# Fitting a nanobody to a RelE/ParE toxin

The surface this nanobody covers is made of the target's N-terminal tail and first strand, one side of a helix, and nearby loops. The target is a type II toxin-antitoxin system RelE/ParE family toxin from Planctomycetia. All structures and binding outcomes here are computed, with no affinity measurements behind them.

Target sequence: MAHTVIVFPQARADVRRNAEWLRRHFSARSADRWNDGIIAAIQTLANSPERCPQADEADDLGIDLRVLLSGRRPQVFRILFTFDAITVNVHRVRHAAQDRLTEDDI

Starting nanobody: QVQLQESGGGLVQAGGSLRLSCAASGNISSILATGWYRQAPGKEREFVASIRSDGRINYADSVKGRFTISRDNAKNTVYLQMNSLKPEDTAVYYCAVIVAPDGSVGFGELYWGQGTQVTVSS

Co-folded model of the target and the binder:
Amino acid sequence: MAHTVIVFPQARADVRRNAEWLRRHFSARSADRWNDGIIAAIQTLANSPERCPQADEADDLGIDLRVLLSGRRPQVFRILFTFDAITVNVHRVRHAAQDRLTEDDI
Amino acid sequence: QVQLQESGGGLVQAGGSLRLSCAASGNISSILATGWYRQAPGKEREFVASIRSDGRINYADSVKGRFTISRDNAKNTVYLQMNSLKPEDTAVYYCAVIVAPDGSVGFGELYWGQGTQVTVSS
Repeated sequence: MAHTVIVFPQARADVRRNAEWLRRHFSARSADRWNDGIIAAIQTLANSPERCPQADEADDLGIDLRVLLSGRRPQVFRILFTFDAITVNVHRVRHAAQDRLTEDDI
Repeated sequence: QVQLQESGGGLVQAGGSLRLSCAASGNISSILATGWYRQAPGKEREFVASIRSDGRINYADSVKGRFTISRDNAKNTVYLQMNSLKPEDTAVYYCAVIVAPDGSVGFGELYWGQGTQVTVSS
């Protein structure tokens, strides 16, 4: 059965910040298109979240942190999440070029 | 929108039993699932058991056969019966509810209780 997808406040803020950046530097249309794409990608995690590989920082953080890549250059984002039997918890949505997550980031 | 009140924690010797309760109030018609999670010192919070509004039940492998989740709809209360307790079951146990999405995005929300300490001594 499908998992319930929970998007944490910091992940919501991540999405909002990039959408605002795109709106300012490109257009409202580009920002909306990117935003819709990110939301659709996150929603796919409701099914079979275990398909996604572990993030590079998972071992250092001591949790089963998974990554879904979304978008195409130059707007490739890491959707970083954990899951259990009934939920997917999206912790962050970070540009692929950003530094590795630390405990403070989750 | 949803308020949770947990009870039933305490100190028990290994092999013993405890029953946790989670009473929900407020906008309870939007609850999709109620679950129990636990967090031991120095560890991340982990899933224990859940019961969905459609009756489907899930357990973590570590508690299968020892813990039983149940729901009393008349009291809007979910229970976790914990039998054959082991020292490694020692943790703060949290009740959590998942509520229906409200808005166009379709993402759920988690609400947490304050937690109740369970300590299993050897």

Numbering runs sequentially along each chain, without an antibody numbering scheme. At the start, the nanobody's framework and CDR2 cover the target loop from Asp84 to Ile86, while CDR3 lies along the first strand and reaches the helix. Each design mutates the parent, meaning the best nanobody so far, and is compared with it.

## CDR2 and CDR3 across the strand and loop

What happens with Asp54 to Ser in CDR2 and Ile98 to Val in CDR3? The pair is predicted to improve binding greatly, and this design becomes the parent. Position 54 has no steady contact either way, and Val98 packs on target Thr4, Ile86 and Thr87 as Ile did.

The changes appear elsewhere. Nanobody Arg52 gains hydrogen bonds to the backbone of target Ala2 and Ala85, and nanobody Ala33 picks up target Ile86 as nanobody Phe47 lets go of it. The binder may be seating more closely, though neither mutation can be credited alone.

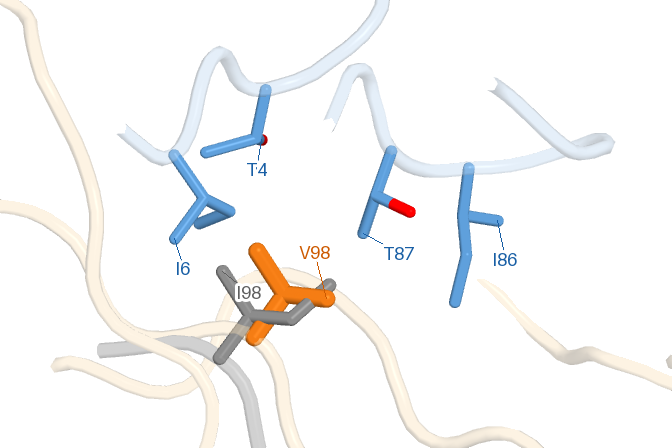
Ile98 to Val beside target Thr4, Ile86 and Thr87, with the old side chain gray, the new one orange and target residues blue. In every panel, a dashed line is a polar contact in that particular model; the text counts only contacts that most of the models share.

What about Arg52 to Met in CDR2? It is predicted to impair binding severely, and no reliable pose emerges. Arg52 packs on target Met1 and Ile86 while hydrogen bonding to the backbone of Ala2 and Ala85. Met offers a long, greasy side chain but no donors, so the loss of those bonds is a likely cause.

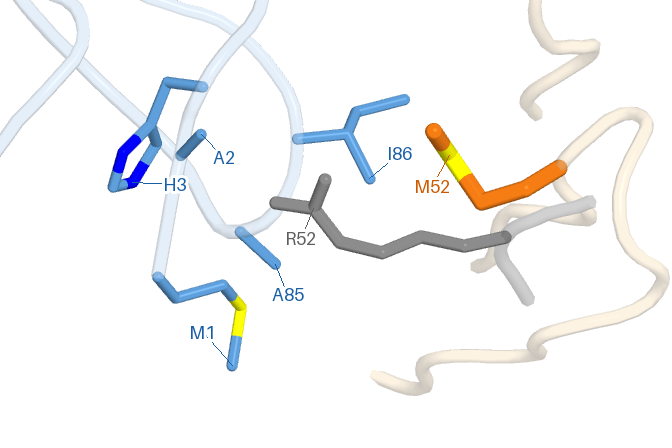
Arg52 to Met near target Met1, Ala2, Ala85 and Ile86.

How does Phe107 to Pro in CDR3 fare? Predicted binding is much impaired, with no settled placement on the target. The parent's ring packs against target Val5 and Val7 on the strand and Ile39, Ile42 and Gln43 on the helix. Pro probably cannot fill this largely hydrophobic patch, and it also constrains the backbone.

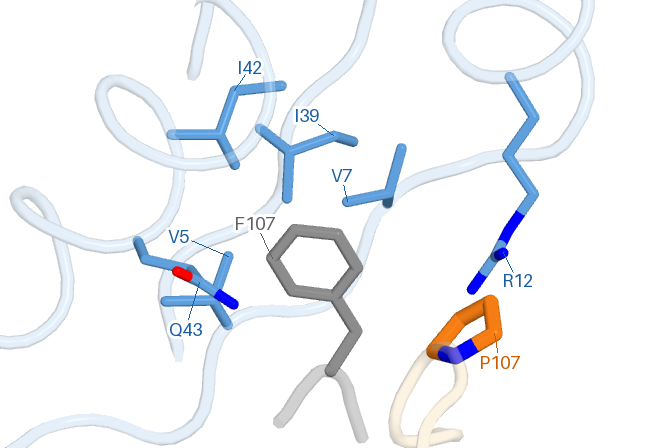
Phe107 to Pro, laid onto the parent's pose, with target Val5, Val7, Ile39, Ile42 and Gln43.

And Val98 to Glu, also in CDR3? This is predicted to impair binding heavily, leaving the complex uncertain. Val98 sits against target Thr4, Ile86 and Thr87. A carboxylate there would probably shed water without finding a charged partner.

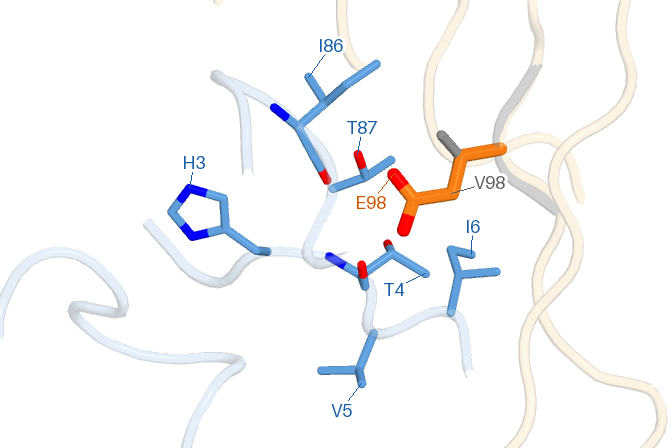
Val98 to Glu, overlaid on the parent's pose, near target Thr4, Ile86 and Thr87.

## Around target Ile86 and the strand-helix patch

What follows from Ser50 to Met with Asn58 to Lys, both in CDR2? Together they are predicted to impair binding sharply, and the model finds no convincing arrangement. In the parent, Ser50 packs on target Ile86 and Asn58 on target Ala85. Both replacements are longer and may crowd the loop, but their effects cannot be separated.

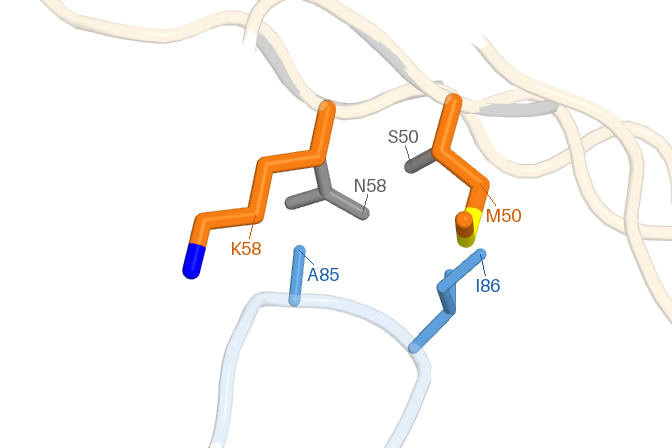
Ser50 to Met and Asn58 to Lys, placed on the parent's pose, beside target Ala85 and Ile86.

How do Gly35 to Asp in CDR1 and Phe107 to Met play out? The design is predicted to impair binding greatly and has no dependable pose. Gly35 only grazes target Ile86, so Asp could push a charge toward that hydrophobic side chain. Met107 stays nonpolar but gives up the flat ring that spans strand and helix. Either could be responsible.

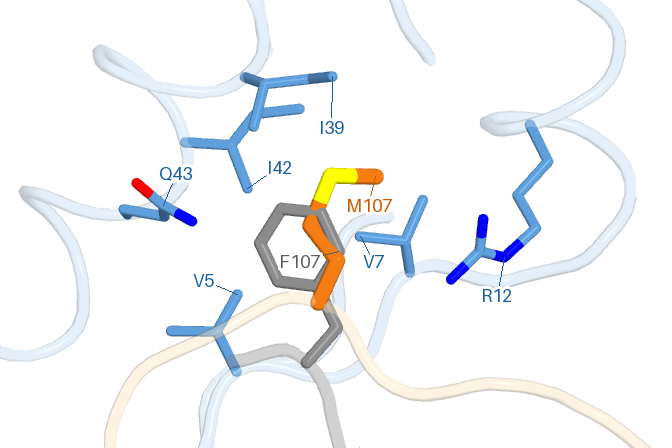
Phe107 to Met among target Val5, Val7, Ile39, Ile42 and Gln43.

What does Ser50 to Leu do by itself? It is predicted to impair binding severely, with the binder's position left unresolved. Leu might seem a natural partner for target Ile86, but the small Ser already touches it. Along with the Met50 design, this suggests there is little spare room.

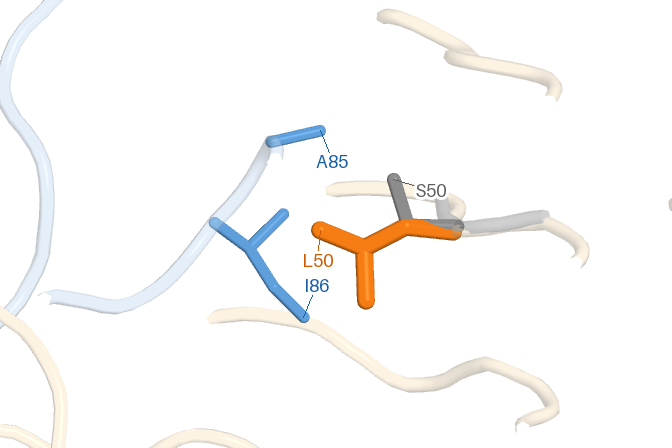
Ser50 to Leu, laid onto the parent's pose, next to target Ala85 and Ile86.

What about Thr34 to Arg in CDR1 with Phe107 to Tyr? Binding is predicted to be far weaker, and no trustworthy complex forms. Thr34 has only marginal contact with target Ile86, and a long, charged Arg could disturb the nanobody locally. Tyr keeps the ring at 107 but may bring a hydroxyl into the hydrophobic patch. The pairing leaves Tyr's own effect open.

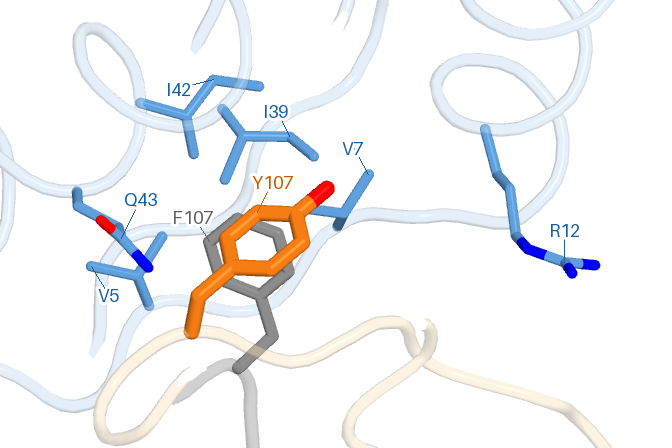
Phe107 to Tyr with target Val5, Val7, Ile39, Ile42 and Gln43.

Where do Thr34 to Ser and Arg52 to Ser lead? They are predicted to impair binding greatly, again without a clear pose. Thr34 loses just a methyl group near target Ile86, whereas Ser52 is probably too short to bridge the backbone of target Ala2 and Ala85. That fits the Met52 result, although Ser34 may contribute.

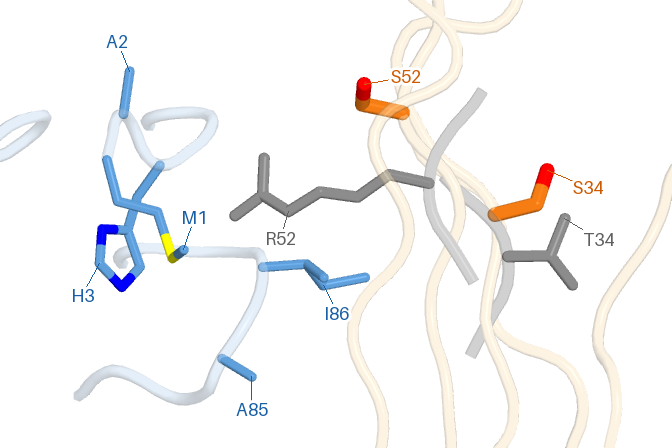
Arg52 to Ser and Thr34 to Ser near target Met1, Ala2, Ala85 and Ile86.

## Target Ala85 and the CDR3 edge

What comes of Asn58 to Asp in CDR2 and Val105 to Thr in CDR3? This pair is predicted to improve binding, and both mutations enter the parent. Asp58 packs on target Ala85 as Asn did, and Thr105 keeps the backbone hydrogen bond to target Gln43. Both swaps preserve shape while adding charge or polarity, but the unchanged contacts do not explain the gain.

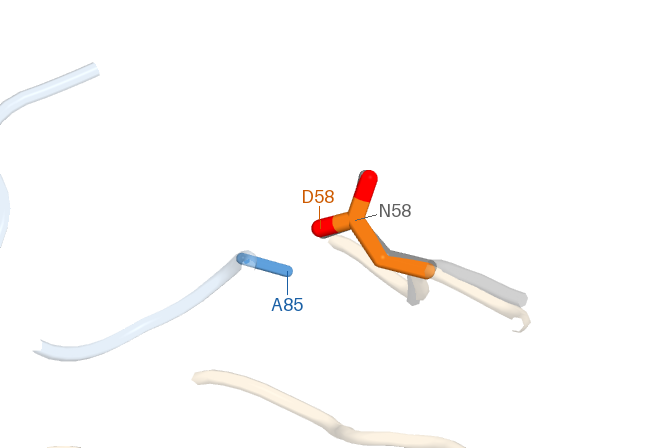
Asn58 to Asp beside target Ala85.

How about Gly106 to Glu with Gly108 to Asp in CDR3? The mutations are predicted to impair binding heavily, and the docking becomes uncertain. Gly106 brushes target Gln43, and Gly108 forms a backbone-to-backbone hydrogen bond with target Val5. These glycines flank Phe107 and may allow the turn and close approach it needs, which acidic side chains could obstruct.

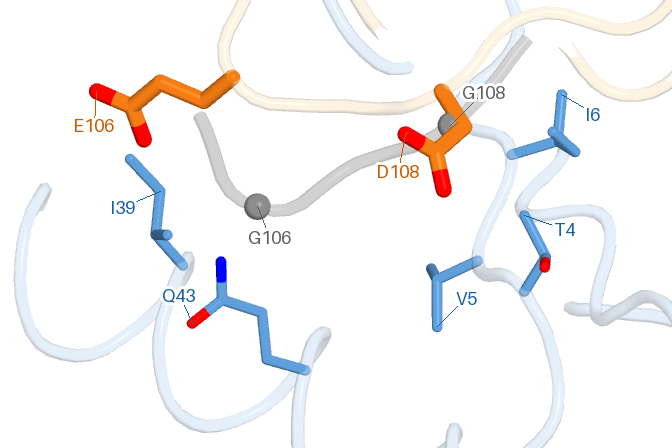
Gly106 to Glu and Gly108 to Asp near target Val5, Ile39 and Gln43.

What if Asp58 to Tyr is combined with Gly106 to Tyr? Predicted binding is strongly impaired, with no credible pose. Large rings replace a short side chain against target Ala85 and a glycine at the edge of target Gln43. Crowding at either site is plausible, and would also fit the earlier Lys58 and Glu106 designs.

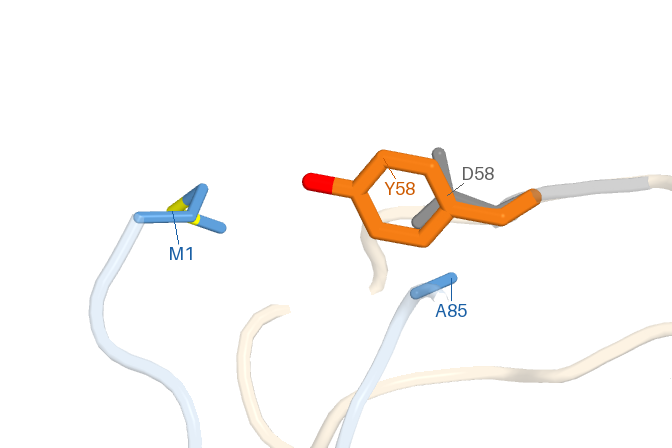
Asp58 to Tyr, overlaid on the parent's pose, with target Met1 and Ala85.

What is the effect of Val98 to Lys and Leu110 to His in CDR3? They are predicted to impair binding severely, and the nanobody cannot be placed reliably. Leu110 makes only slight contact with target Ile6 and Thr87, so suspicion falls more on Lys98. As with Glu98, a long, charged side chain seems ill suited to the site by target Thr4, Ile86 and Thr87.

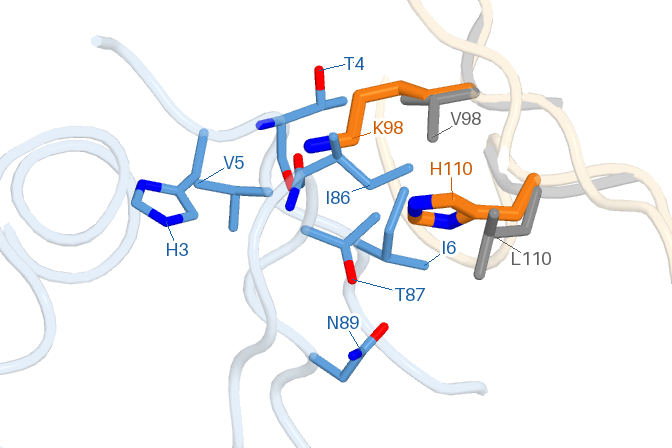
Val98 to Lys and Leu110 to His, placed on the parent's pose, near target Thr4, Ile6, Ile86 and Thr87.

## CDR1 and the rim of the interface

What do Ala33 to Val in CDR1 and Thr105 to Asn in CDR3 bring? The combination is predicted to impair binding. Val33 still packs on target Ile86, and Asn105 keeps the backbone bond to target Gln43 while adding contact with Ile39. Nanobody Tyr37 also reaches Ile86, but Arg52 loses it, and Val98 loses target Thr87. The larger Val33 may be displacing its neighbors, though this design does not isolate it.

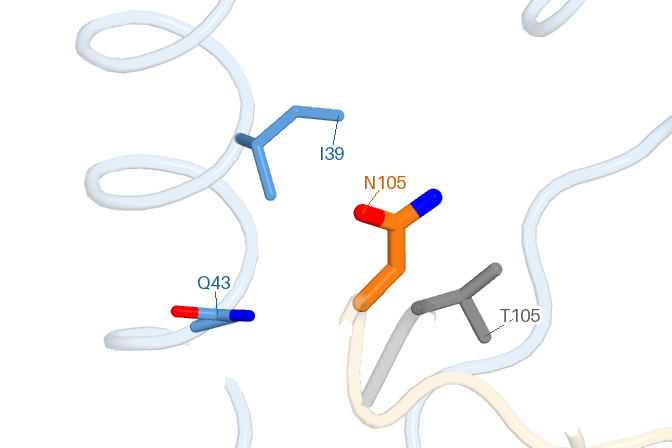
Thr105 to Asn beside target Ile39 and Gln43.

And Leu110 to Ser on its own? It is predicted to improve binding, so Ser110 is carried forward. Leu skims target Ile6 and Thr87, while Ser skims only Ile6. The gain comes with no new contact; perhaps a small polar group suits this rim position better than a hydrophobic one with little to pack against.

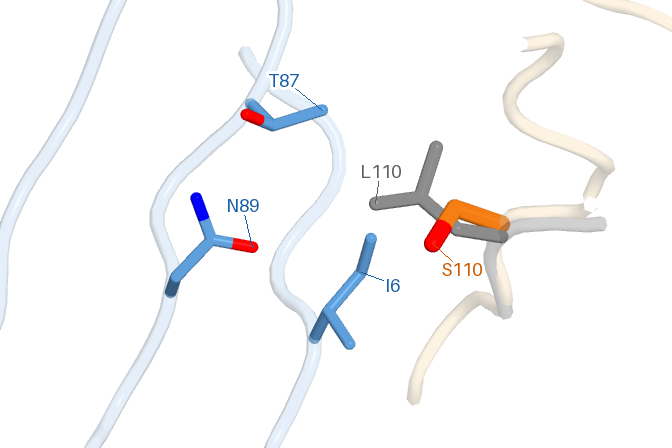
Leu110 to Ser near target Ile6 and Thr87.

How does Arg56 to Ser in CDR2 work with Ser110 to Gly? The two are predicted to impair binding greatly, and no stable placement is found. Arg56 packs on target Met1, a contact Ser may be too short to keep. Gly110 has little contact with target Ile6 to lose, but could loosen CDR3.

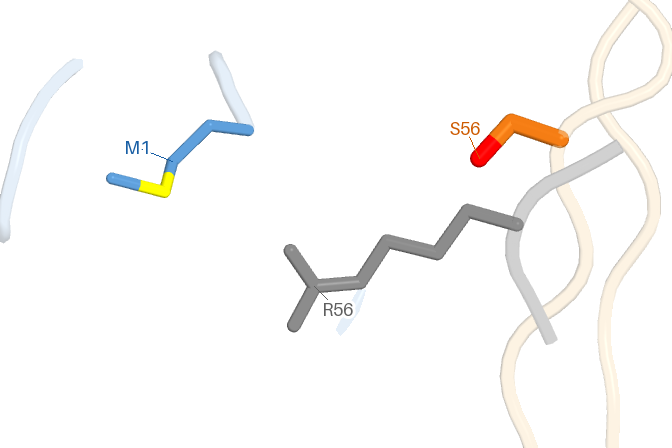
Arg56 to Ser beside target Met1.

What happens with Leu32 to Pro and Gly35 to Ser in CDR1? This design is predicted to impair binding sharply, although a pose remains. Pro32 loses Leu's faint contact with target Thr4, Ser35 grazes target Ile86 as Gly did, and nanobody Val98 loses target Thr87. Such small shifts hardly explain the drop, so strain in CDR1 is a possibility.

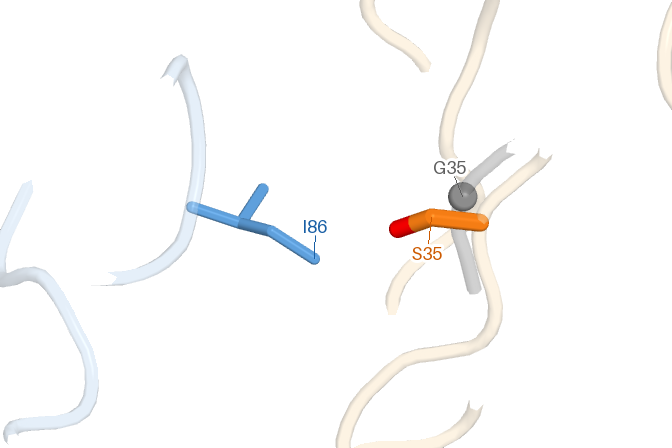
Gly35 to Ser next to target Ile86.

What about Glu109 to Asp in CDR3? It is predicted to leave binding about the same, and the parent keeps Glu. Both residues only brush target Ile6, so shortening the side chain while keeping its charge seems to matter little.

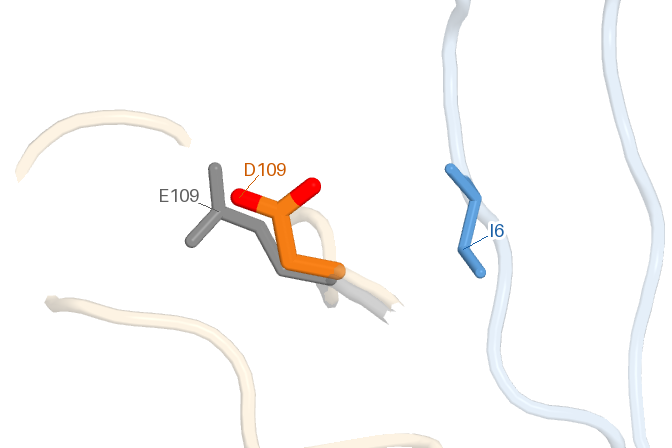
Glu109 to Asp beside target Ile6.

What does Ala33 to Ile do in CDR1? It is predicted to impair binding greatly. Ile33 still packs on target Ile86, and nanobody Phe47 regains that contact. However, Arg52 loses both its packing on Ile86 and its hydrogen bond to the backbone of target Ala85, and Asp58 comes away from Ala85. Extra bulk at 33 appears to pry CDR2 off the loop, echoing the Val33 design.

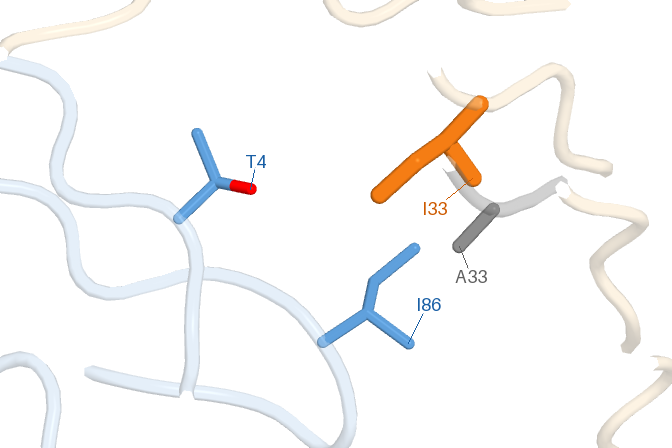
Ala33 to Ile with target Thr4 and Ile86.

## The whole interface

The best design carries Asp54 to Ser, Asn58 to Asp, Ile98 to Val, Val105 to Thr and Leu110 to Ser. It is predicted to bind far better than the starting nanobody, with a confidently modelled interface.

Final nanobody: QVQLQESGGGLVQAGGSLRLSCAASGNISSILATGWYRQAPGKEREFVASIRSSGRIDYADSVKGRFTISRDNAKNTVYLQMNSLKPEDTAVYYCAVVVAPDGSTGFGESYWGQGTQVTVSS

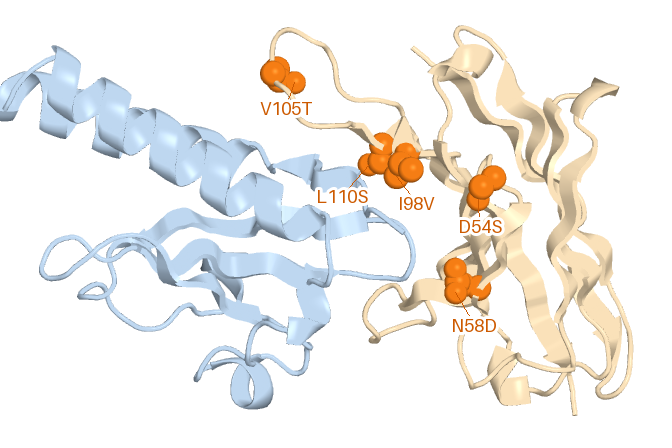
The final complex, with the target pale blue, the binder pale orange and side chains that differ from the start as orange spheres.

The predictions favor a binder that holds two neighboring sites. In CDR3, Phe107 fills the patch between target Val5, Val7, Ile39, Ile42 and Gln43, with glycine on either side and Gly108 bonding to the strand's backbone. In CDR2, Arg52 supplies the reach and donors to bridge the backbone of target Ala2 and Ala85. Nanobody Arg56 adds packing on target Met1, while framework Tyr37 and Phe47 cover target Asp84 and Glu44 meets target Ile63.

Around target Ala85, Ile86 and Thr87, the predictions favor compact side chains: Ala33, Gly35, Ser50, Asp58 and an uncharged Val98. At the rim they favor a small, polar Ser110. They disfavor extra bulk at 33 or 50, charge at 98, and replacing Arg52, Phe107 or its flanking glycines, though the glycines were only changed in pairs of mutations.